# A nanobody against an RNase NYN domain, mutant by mutant

The surface this nanobody covers is a patch of strands, loops and helices on an RNase NYN domain-containing protein from an Anaerolineae bacterium. Hydrophobic side chains line the strands, with charged residues around them. All structures and effects described here come from modelling, and none has been checked by experiment.

Target: MWRAWRRCVISSPSDKAQASRRSRSFSIVVDGSNVAYEERTAEGKPRLENLYLAMEALHKQYDRVIVIIDAALHHQIDHPQELEDLLQREVVIQAPAETEADYFILETADQLGADVLSNDTFRQYHTHWPWIEDRRIPYMIVDDRFIIYRPAQAHSRMGHGQAQPAGG

Starting nanobody: EVQLVESGGGLVQAGESLRLSCAASGSIEDYLLVGWYRQPPGKQREGVAAILGKSTAFYAESVKGRFAISKANAKNTVYLQMNSLRPEDTAVYYCKVTEPGEGYWGQGTQVTVSS

Predicted structure:
Amino acid sequence: MWRAWRRCVISSPSDKAQASRRSRSFSIVVDGSNVAYEERTAEGKPRLENLYLAMEALHKQYDRVIVIIDAALHHQIDHPQELEDLLQREVVIQAPAETEADYFILETADQLGADVLSNDTFRQYHTHWPWIEDRRIPYMIVDDRFIIYRPAQAHSRMGHGQAQPAGG
Amino acid sequence: EVQLVESGGGLVQAGESLRLSCAASGSIEDYLLVGWYRQPPGKQREGVAAILGKSTAFYAESVKGRFAISKANAKNTVYLQMNSLRPEDTAVYYCKVTEPGEGYWGQGTQVTVSS
């Protein structure tokens, strides 16, 4: 999956040039494990519902939403069979087992010119990818509402920079 | 670097009120999404209230109508006014402040509501 995805995103020089221009405007990569753990079930498990809430909220503001999880989430999540179905349908992408999920998330966002949804600041990567300071989109969950704020510097996509709460 | 200091917790009787404060060392207007989480004893942390932008507030259903979140930008402070407190509101309350480059948590303040 990682190698096939990489071929799709970073292919020939002409494809790279076009993908770079197009993808910077419309895409967000979701740190899926970070989101799933933001609010846990009563039993302390990460919530699959958090991923659905994120995707629904982001769909209103982004053309392309890419959800990436680490390998451990499948074993910890509250609805593991449903997560497996999402993985098989490629609605959610698992980072390769031999790759750090944070690196895979940030590399994917870099290649696509995408924003990143996460409450992890990724400080260890700021020197390598300085864009994290501008393109990391934080969020909060209150009850079943997914709340995000996009800074105005992202308005190259359709000129849109307004904050949109997921619900409430 | 922003530092957060929560205060205002304590022991109260059911039905009483408390006001939690979260003082930030930097300008709060730079933090366009701020909020409060709580962790009840033996339970997982949960979101309680958030403010988006100037005044758009969101509340968990369990606290709606009883709690009010606010910002005082001139004081670099976020407040949580908690009215009609119940024993179920007993928790450590944490302030959270987010920005695109950084996110910050406070150390927490204990609220205990006795019946």

Numbering runs sequentially along each chain, without an antibody scheme. At the start, the binder's L32, L33, L52 and F58 rest on a patch formed by the target's Y139, M140, I147 and Y149. CDR3 runs along target R136 and P138, while framework Y37 hydrogen-bonds to target E38.

Mutations are always in the binder. Each mutant is made from, and compared with, the template: the best design so far.

## 1. What does V34→L + Y59→T do?

The pair is predicted to destabilize the complex, so the template stays. CDR1's V34 only grazes target M140, and CDR2's Y59 makes a backbone hydrogen bond to target R145. The mutant cannot be placed reliably, and either mutation could be responsible.

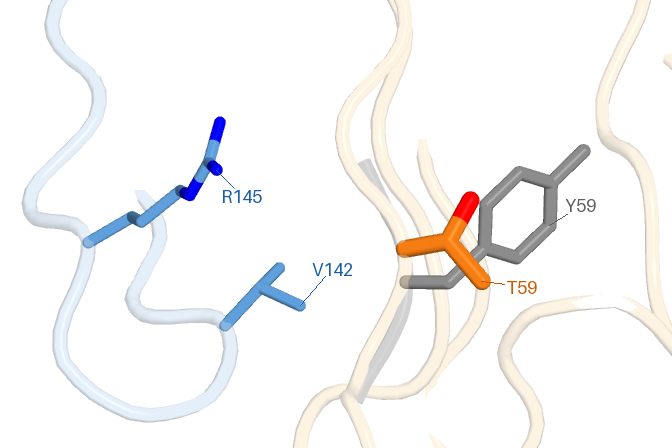
Y59→T near target V142 and R145, with the old side chain gray, the new one orange and target residues blue. Only one of the repeated predictions is pictured each time, with dashes for its possible hydrogen bonds; the discussion ignores those that don't recur across predictions.

## 2. How does K54→D fare?

Its predicted effect is strongly positive, and it becomes the template. The CDR2 lysine has no lasting contact with the target, whereas aspartate sits against target Y149. Binder L32 also gains target P151. A short side chain may let the loops settle closer to this edge of the patch.

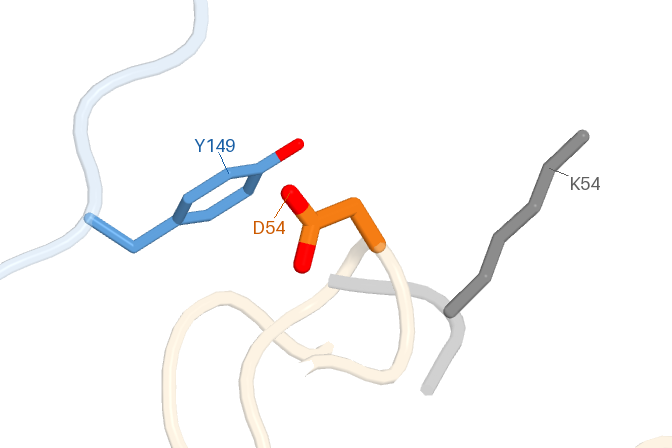
K54→D beside target Y149, with the old binder laid onto the new pose.

## 3. What about D54→E?

Glutamate is predicted to destabilize the complex greatly, and D54 stays. Position 54 leaves target Y149, binder L32 leaves P151, and CDR3 loses backbone hydrogen bonds to target R136 and E133, despite gains for binder L33 and K96. Both acids carry the same charge, so length probably matters.

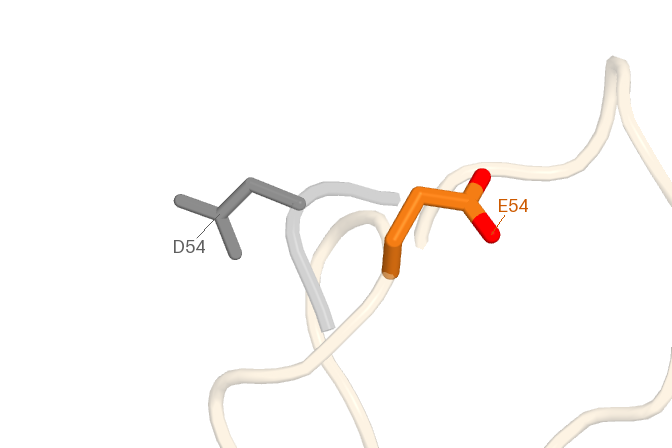
D54→E, with the old binder laid onto the new pose and no target residue near enough to draw.

## 4. What follows from T98→Q?

This mutation is predicted to stabilize the complex and is carried forward. Like threonine, the CDR3 glutamine lies against target P138, but its longer side chain also hydrogen-bonds to target N119, which plausibly explains the gain.

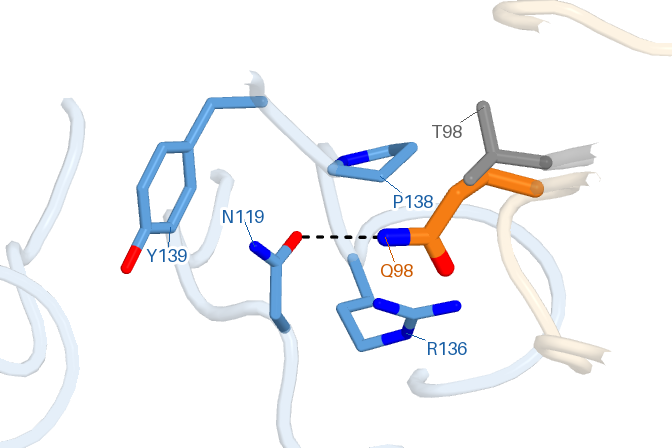
T98→Q among target N119, R136, P138 and Y139.

## 5. How does L33→I + G53→V compare?

The predicted effect is negative, and neither mutation is kept. In CDR1, L33 touches target P138, Y139 and M140, while isoleucine retains only Y139. In CDR2, valine meets target Y149, which glycine only brushes. CDR3 loses its hold on target N119, D134 and, through P100, R136. Isoleucine's branching may fit poorly, but the mutations are not separated.

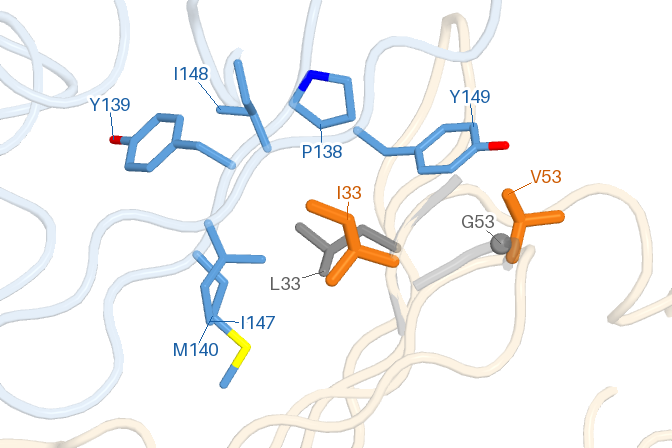
L33→I + G53→V beside target P138, Y139, M140 and Y149.

## 6. What happens with L33→R?

A large destabilization is predicted, leaving the template unchanged. Leucine nestles against target P138, Y139 and M140, but arginine yields no dependable binding pose. A long, charged side chain is probably hard to bury on this largely nonpolar surface.

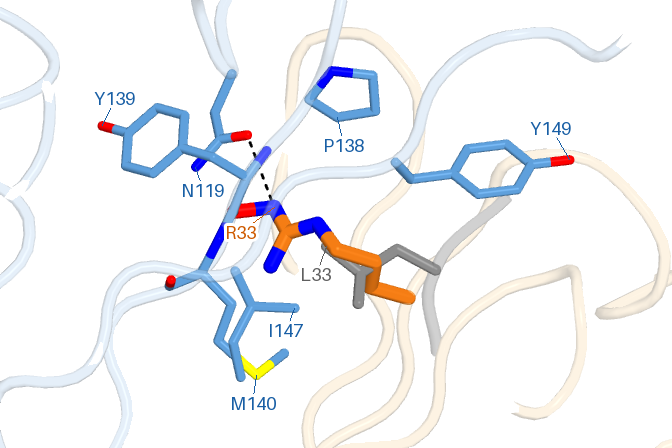
L33→R near target P138, Y139 and M140.

## 7. What does L52→F + F58→Y bring?

Together they have a strongly negative predicted effect and are dropped. At CDR2 position 52, phenylalanine keeps target I147 and Y149 and adds I148. Tyrosine at 58 keeps I147 but loses R145. Binder A50 gains target M140, while P100 loses D134. These modest shifts do not explain so large a setback.

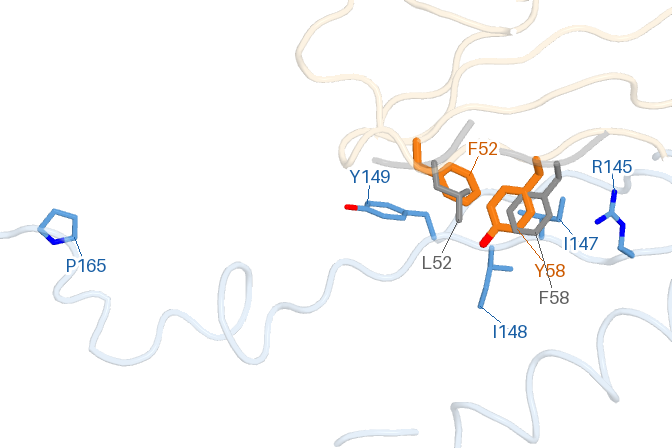
L52→F + F58→Y along target R145, I147, I148 and Y149.

## 8. Where does D54→W lead?

Tryptophan is predicted to destabilize the complex severely, so aspartate remains. The contact between D54 and target Y149 gives way to an uncertain pose. Aromatic rings can stack, but this site may lack room for one.

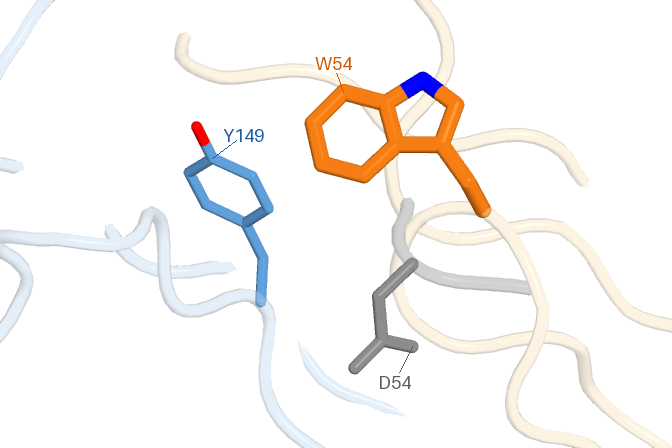
D54→W beside target Y149.

## 9. And D54→Y?

The predicted effect is strongly negative, and the template holds. With tyrosine replacing the aspartate against target Y149, no trustworthy arrangement emerges. Lysine, glutamate, tryptophan and tyrosine all trail aspartate, suggesting that this position needs a compact residue.

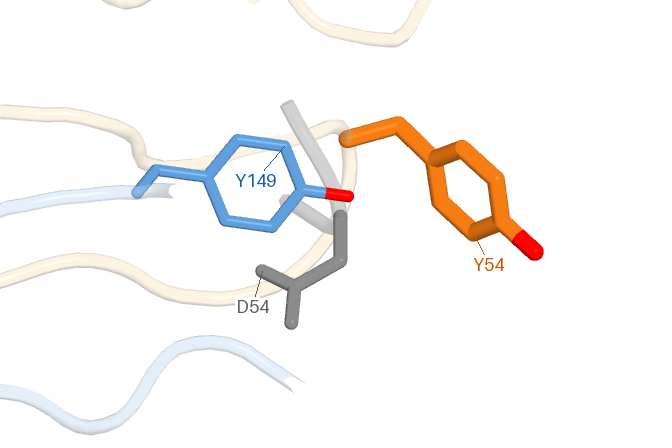
D54→Y beside target Y149, with the mutant laid onto the template's pose.

## 10. What is the effect of E99→G?

It is predicted to destabilize the complex and is not retained. Glycine preserves this CDR3 position's backbone hydrogen bond to target R136. Elsewhere, binder K96 gains a salt bridge with target E38, but Y37, Y59 and P100 lose target M140, R145 and D134, respectively. Glycine's flexibility may loosen the loop.

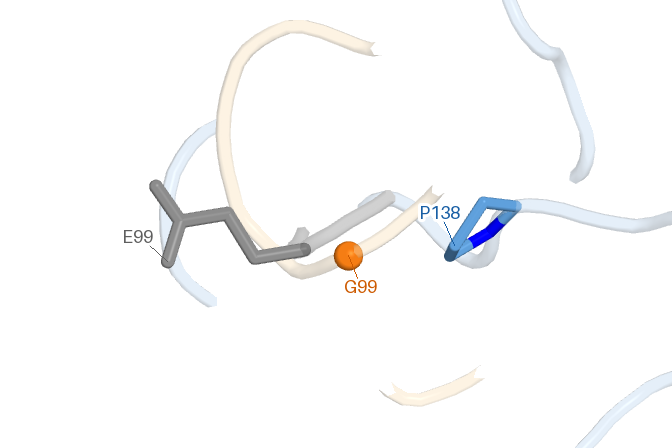
E99→G near target P138.

## 11. How does Q98→I turn out?

Modelling predicts a strongly negative effect, and Q98 stays. Glutamine touches target P138 and hydrogen-bonds to N119, whereas the isoleucine mutant has no convincing pose. Isoleucine's side chain cannot hydrogen-bond and may be too hydrophobic for this partly polar spot.

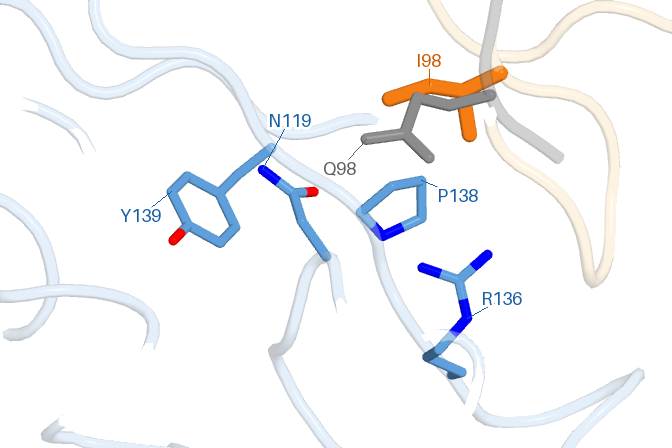
Q98→I among target N119, R136, P138 and Y139.

## 12. What comes of G35→L + F58→M?

The combination is predicted to destabilize the complex sharply and is discarded. G35 in CDR1 skims target M140, and F58 lies across target R145 and I147. The mutant's placement is unresolved. Crowding at 35 or loss of the ring at 58 could be the cause.

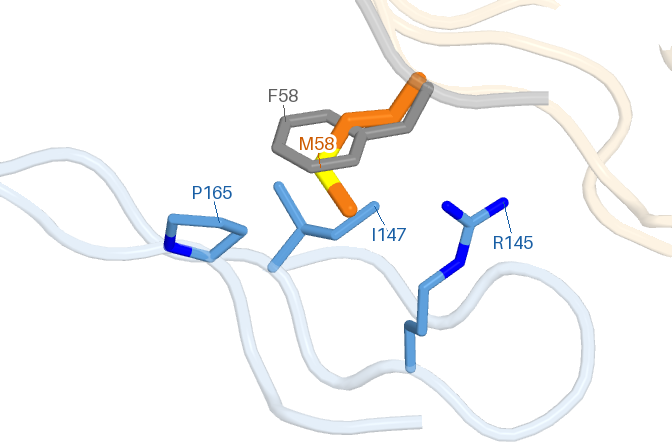
F58→M near target R145 and I147, with the mutant laid onto the template's pose.

## 13. What does L32→F change?

The predicted effect is positive, and F32 joins the template. The CDR1 leucine touches target P138, Y149 and P151, and phenylalanine keeps Y149 and P151. Aromatic rings pair well with tyrosine and proline, so a better fit there may outweigh losing P138.

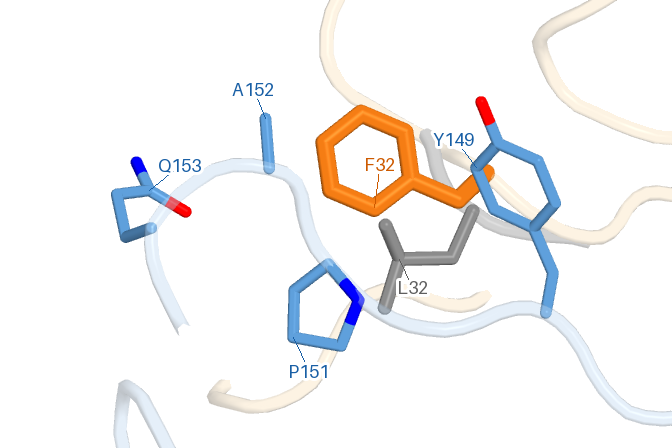
L32→F beside target Y149 and P151, with the old binder laid onto the new pose.

## 14. How does F58→E perform?

It is predicted to destabilize the complex greatly, so F58 is kept. Glutamate still touches target I147 and turns the packing against R145 into a salt bridge. Meanwhile, binder F32 loses target Y149 and P151, as Y31 and L33 move onto Y149. The charge pair apparently cannot replace the ring's broad nonpolar face.

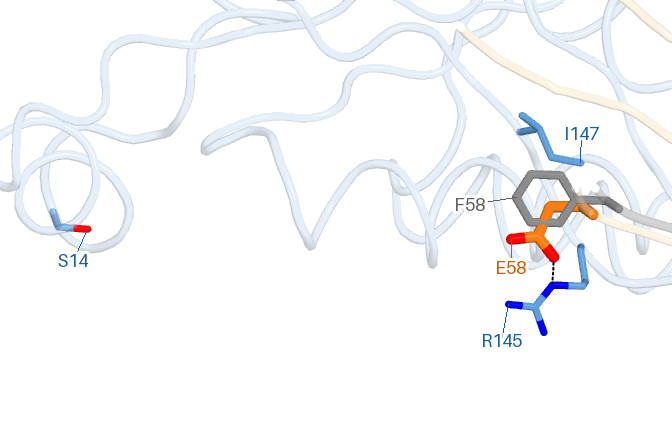
F58→E beside target R145 and I147.

## 15. What about F58→E + P100→N?

The pair's predicted effect is strongly negative, and the template stands. It removes both the ring on target R145 and I147 and the CDR3 proline, which touches target D134 and makes a backbone hydrogen bond to R136. No reliable pose results. F58→E alone retains one, hinting that P100→N adds disruption.

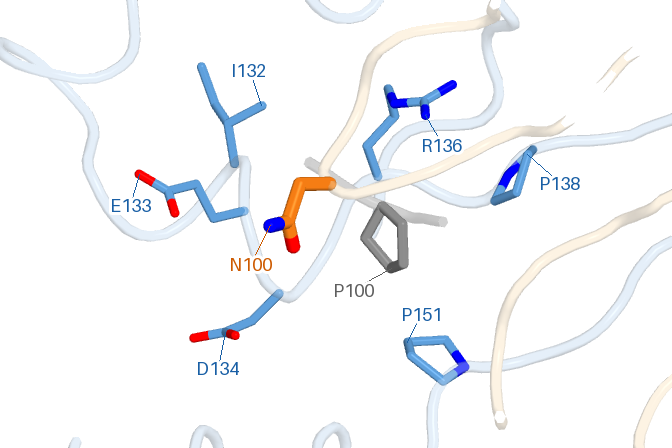
P100→N near target D134, R136 and P138, with the mutant laid onto the template's pose.

## 16. What results from D30→S + P100→N?

Strong destabilization is predicted, and neither mutation is adopted. D30 in CDR1 has no persistent target contact, while P100 engages target D134 and R136. The mutant's pose is uncertain. Losing a proline that may stiffen CDR3 seems the likelier cause, though P100→N is not tested alone.

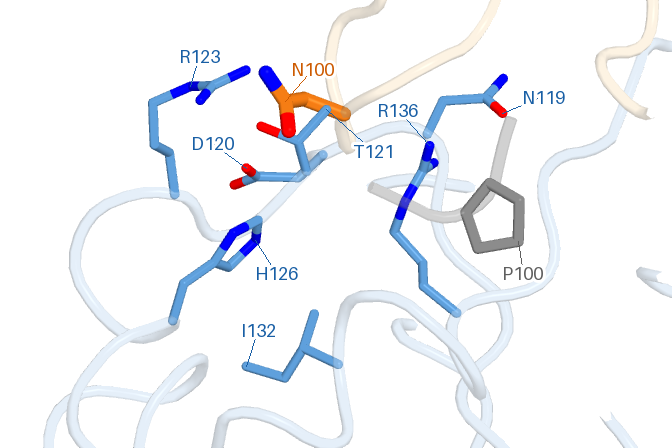
P100→N near target I132 and R136, with the mutant laid onto the template's pose.

## 17. What does Q98→S + E99→S do?

The two serines are predicted to stabilize the complex, making this the template. S98 stays against target P138 but gives up glutamine's hydrogen bonds to target N119 and the Y139 backbone. S99 keeps the backbone hydrogen bond to target R136. The contacts do not explain the gain, and neither serine can be credited alone.

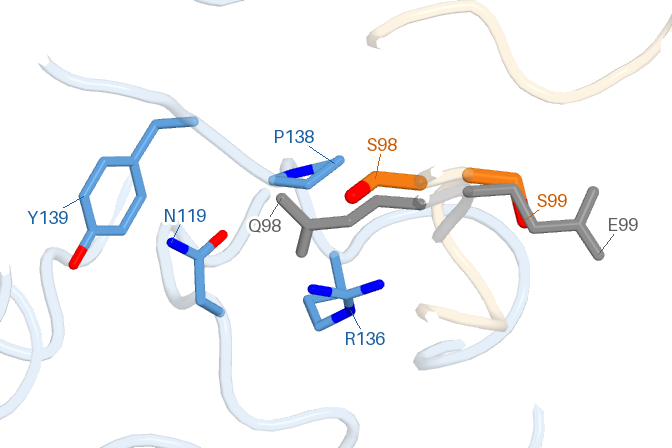
Q98→S + E99→S among target N119, R136, P138 and Y139.

## What does this target want from a binder?

The best design carries L32→F + K54→D + T98→S + E99→S relative to the start. Its modelled interface is confident, and the overall predicted effect is strongly positive.

Final nanobody: EVQLVESGGGLVQAGESLRLSCAASGSIEDYFLVGWYRQPPGKQREGVAAILGDSTAFYAESVKGRFAISKANAKNTVYLQMNSLRPEDTAVYYCKVSSPGEGYWGQGTQVTVSS

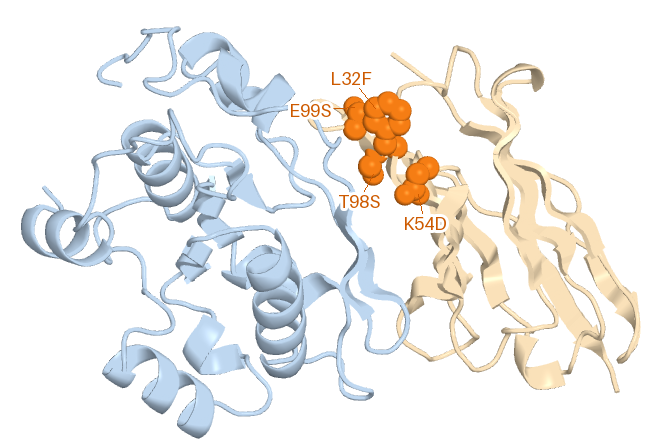
The final complex, with the target pale blue, the binder pale orange and side chains that differ from the start as orange spheres.

The predictions favor well-fitted nonpolar side chains over the target's strands and nearby loops. Binder F32 covers target Y149 and P151, L33 covers P138, Y139 and M140, L52 covers I147 and Y149, and F58 covers R145 and I147. Beside target Y149, they favor a short aspartate at binder position 54.

In CDR3, they favor a polar residue at 98, serines at 98 and 99 together, and proline at 100. Binder residues 99 to 102 engage target R136 and E133 through backbone hydrogen bonds. Framework Y37, G47, Y59 and E61 hydrogen-bond to target E38, E39, R145 and D143, respectively, though their individual worth is untested.

The predictions argue against arginine at binder position 33, longer or bulkier residues at 54, glutamate at 58, isoleucine at 98 and glycine at 99. An added contact, even a salt bridge, is no guarantee of better predicted binding when the surrounding fit is disturbed.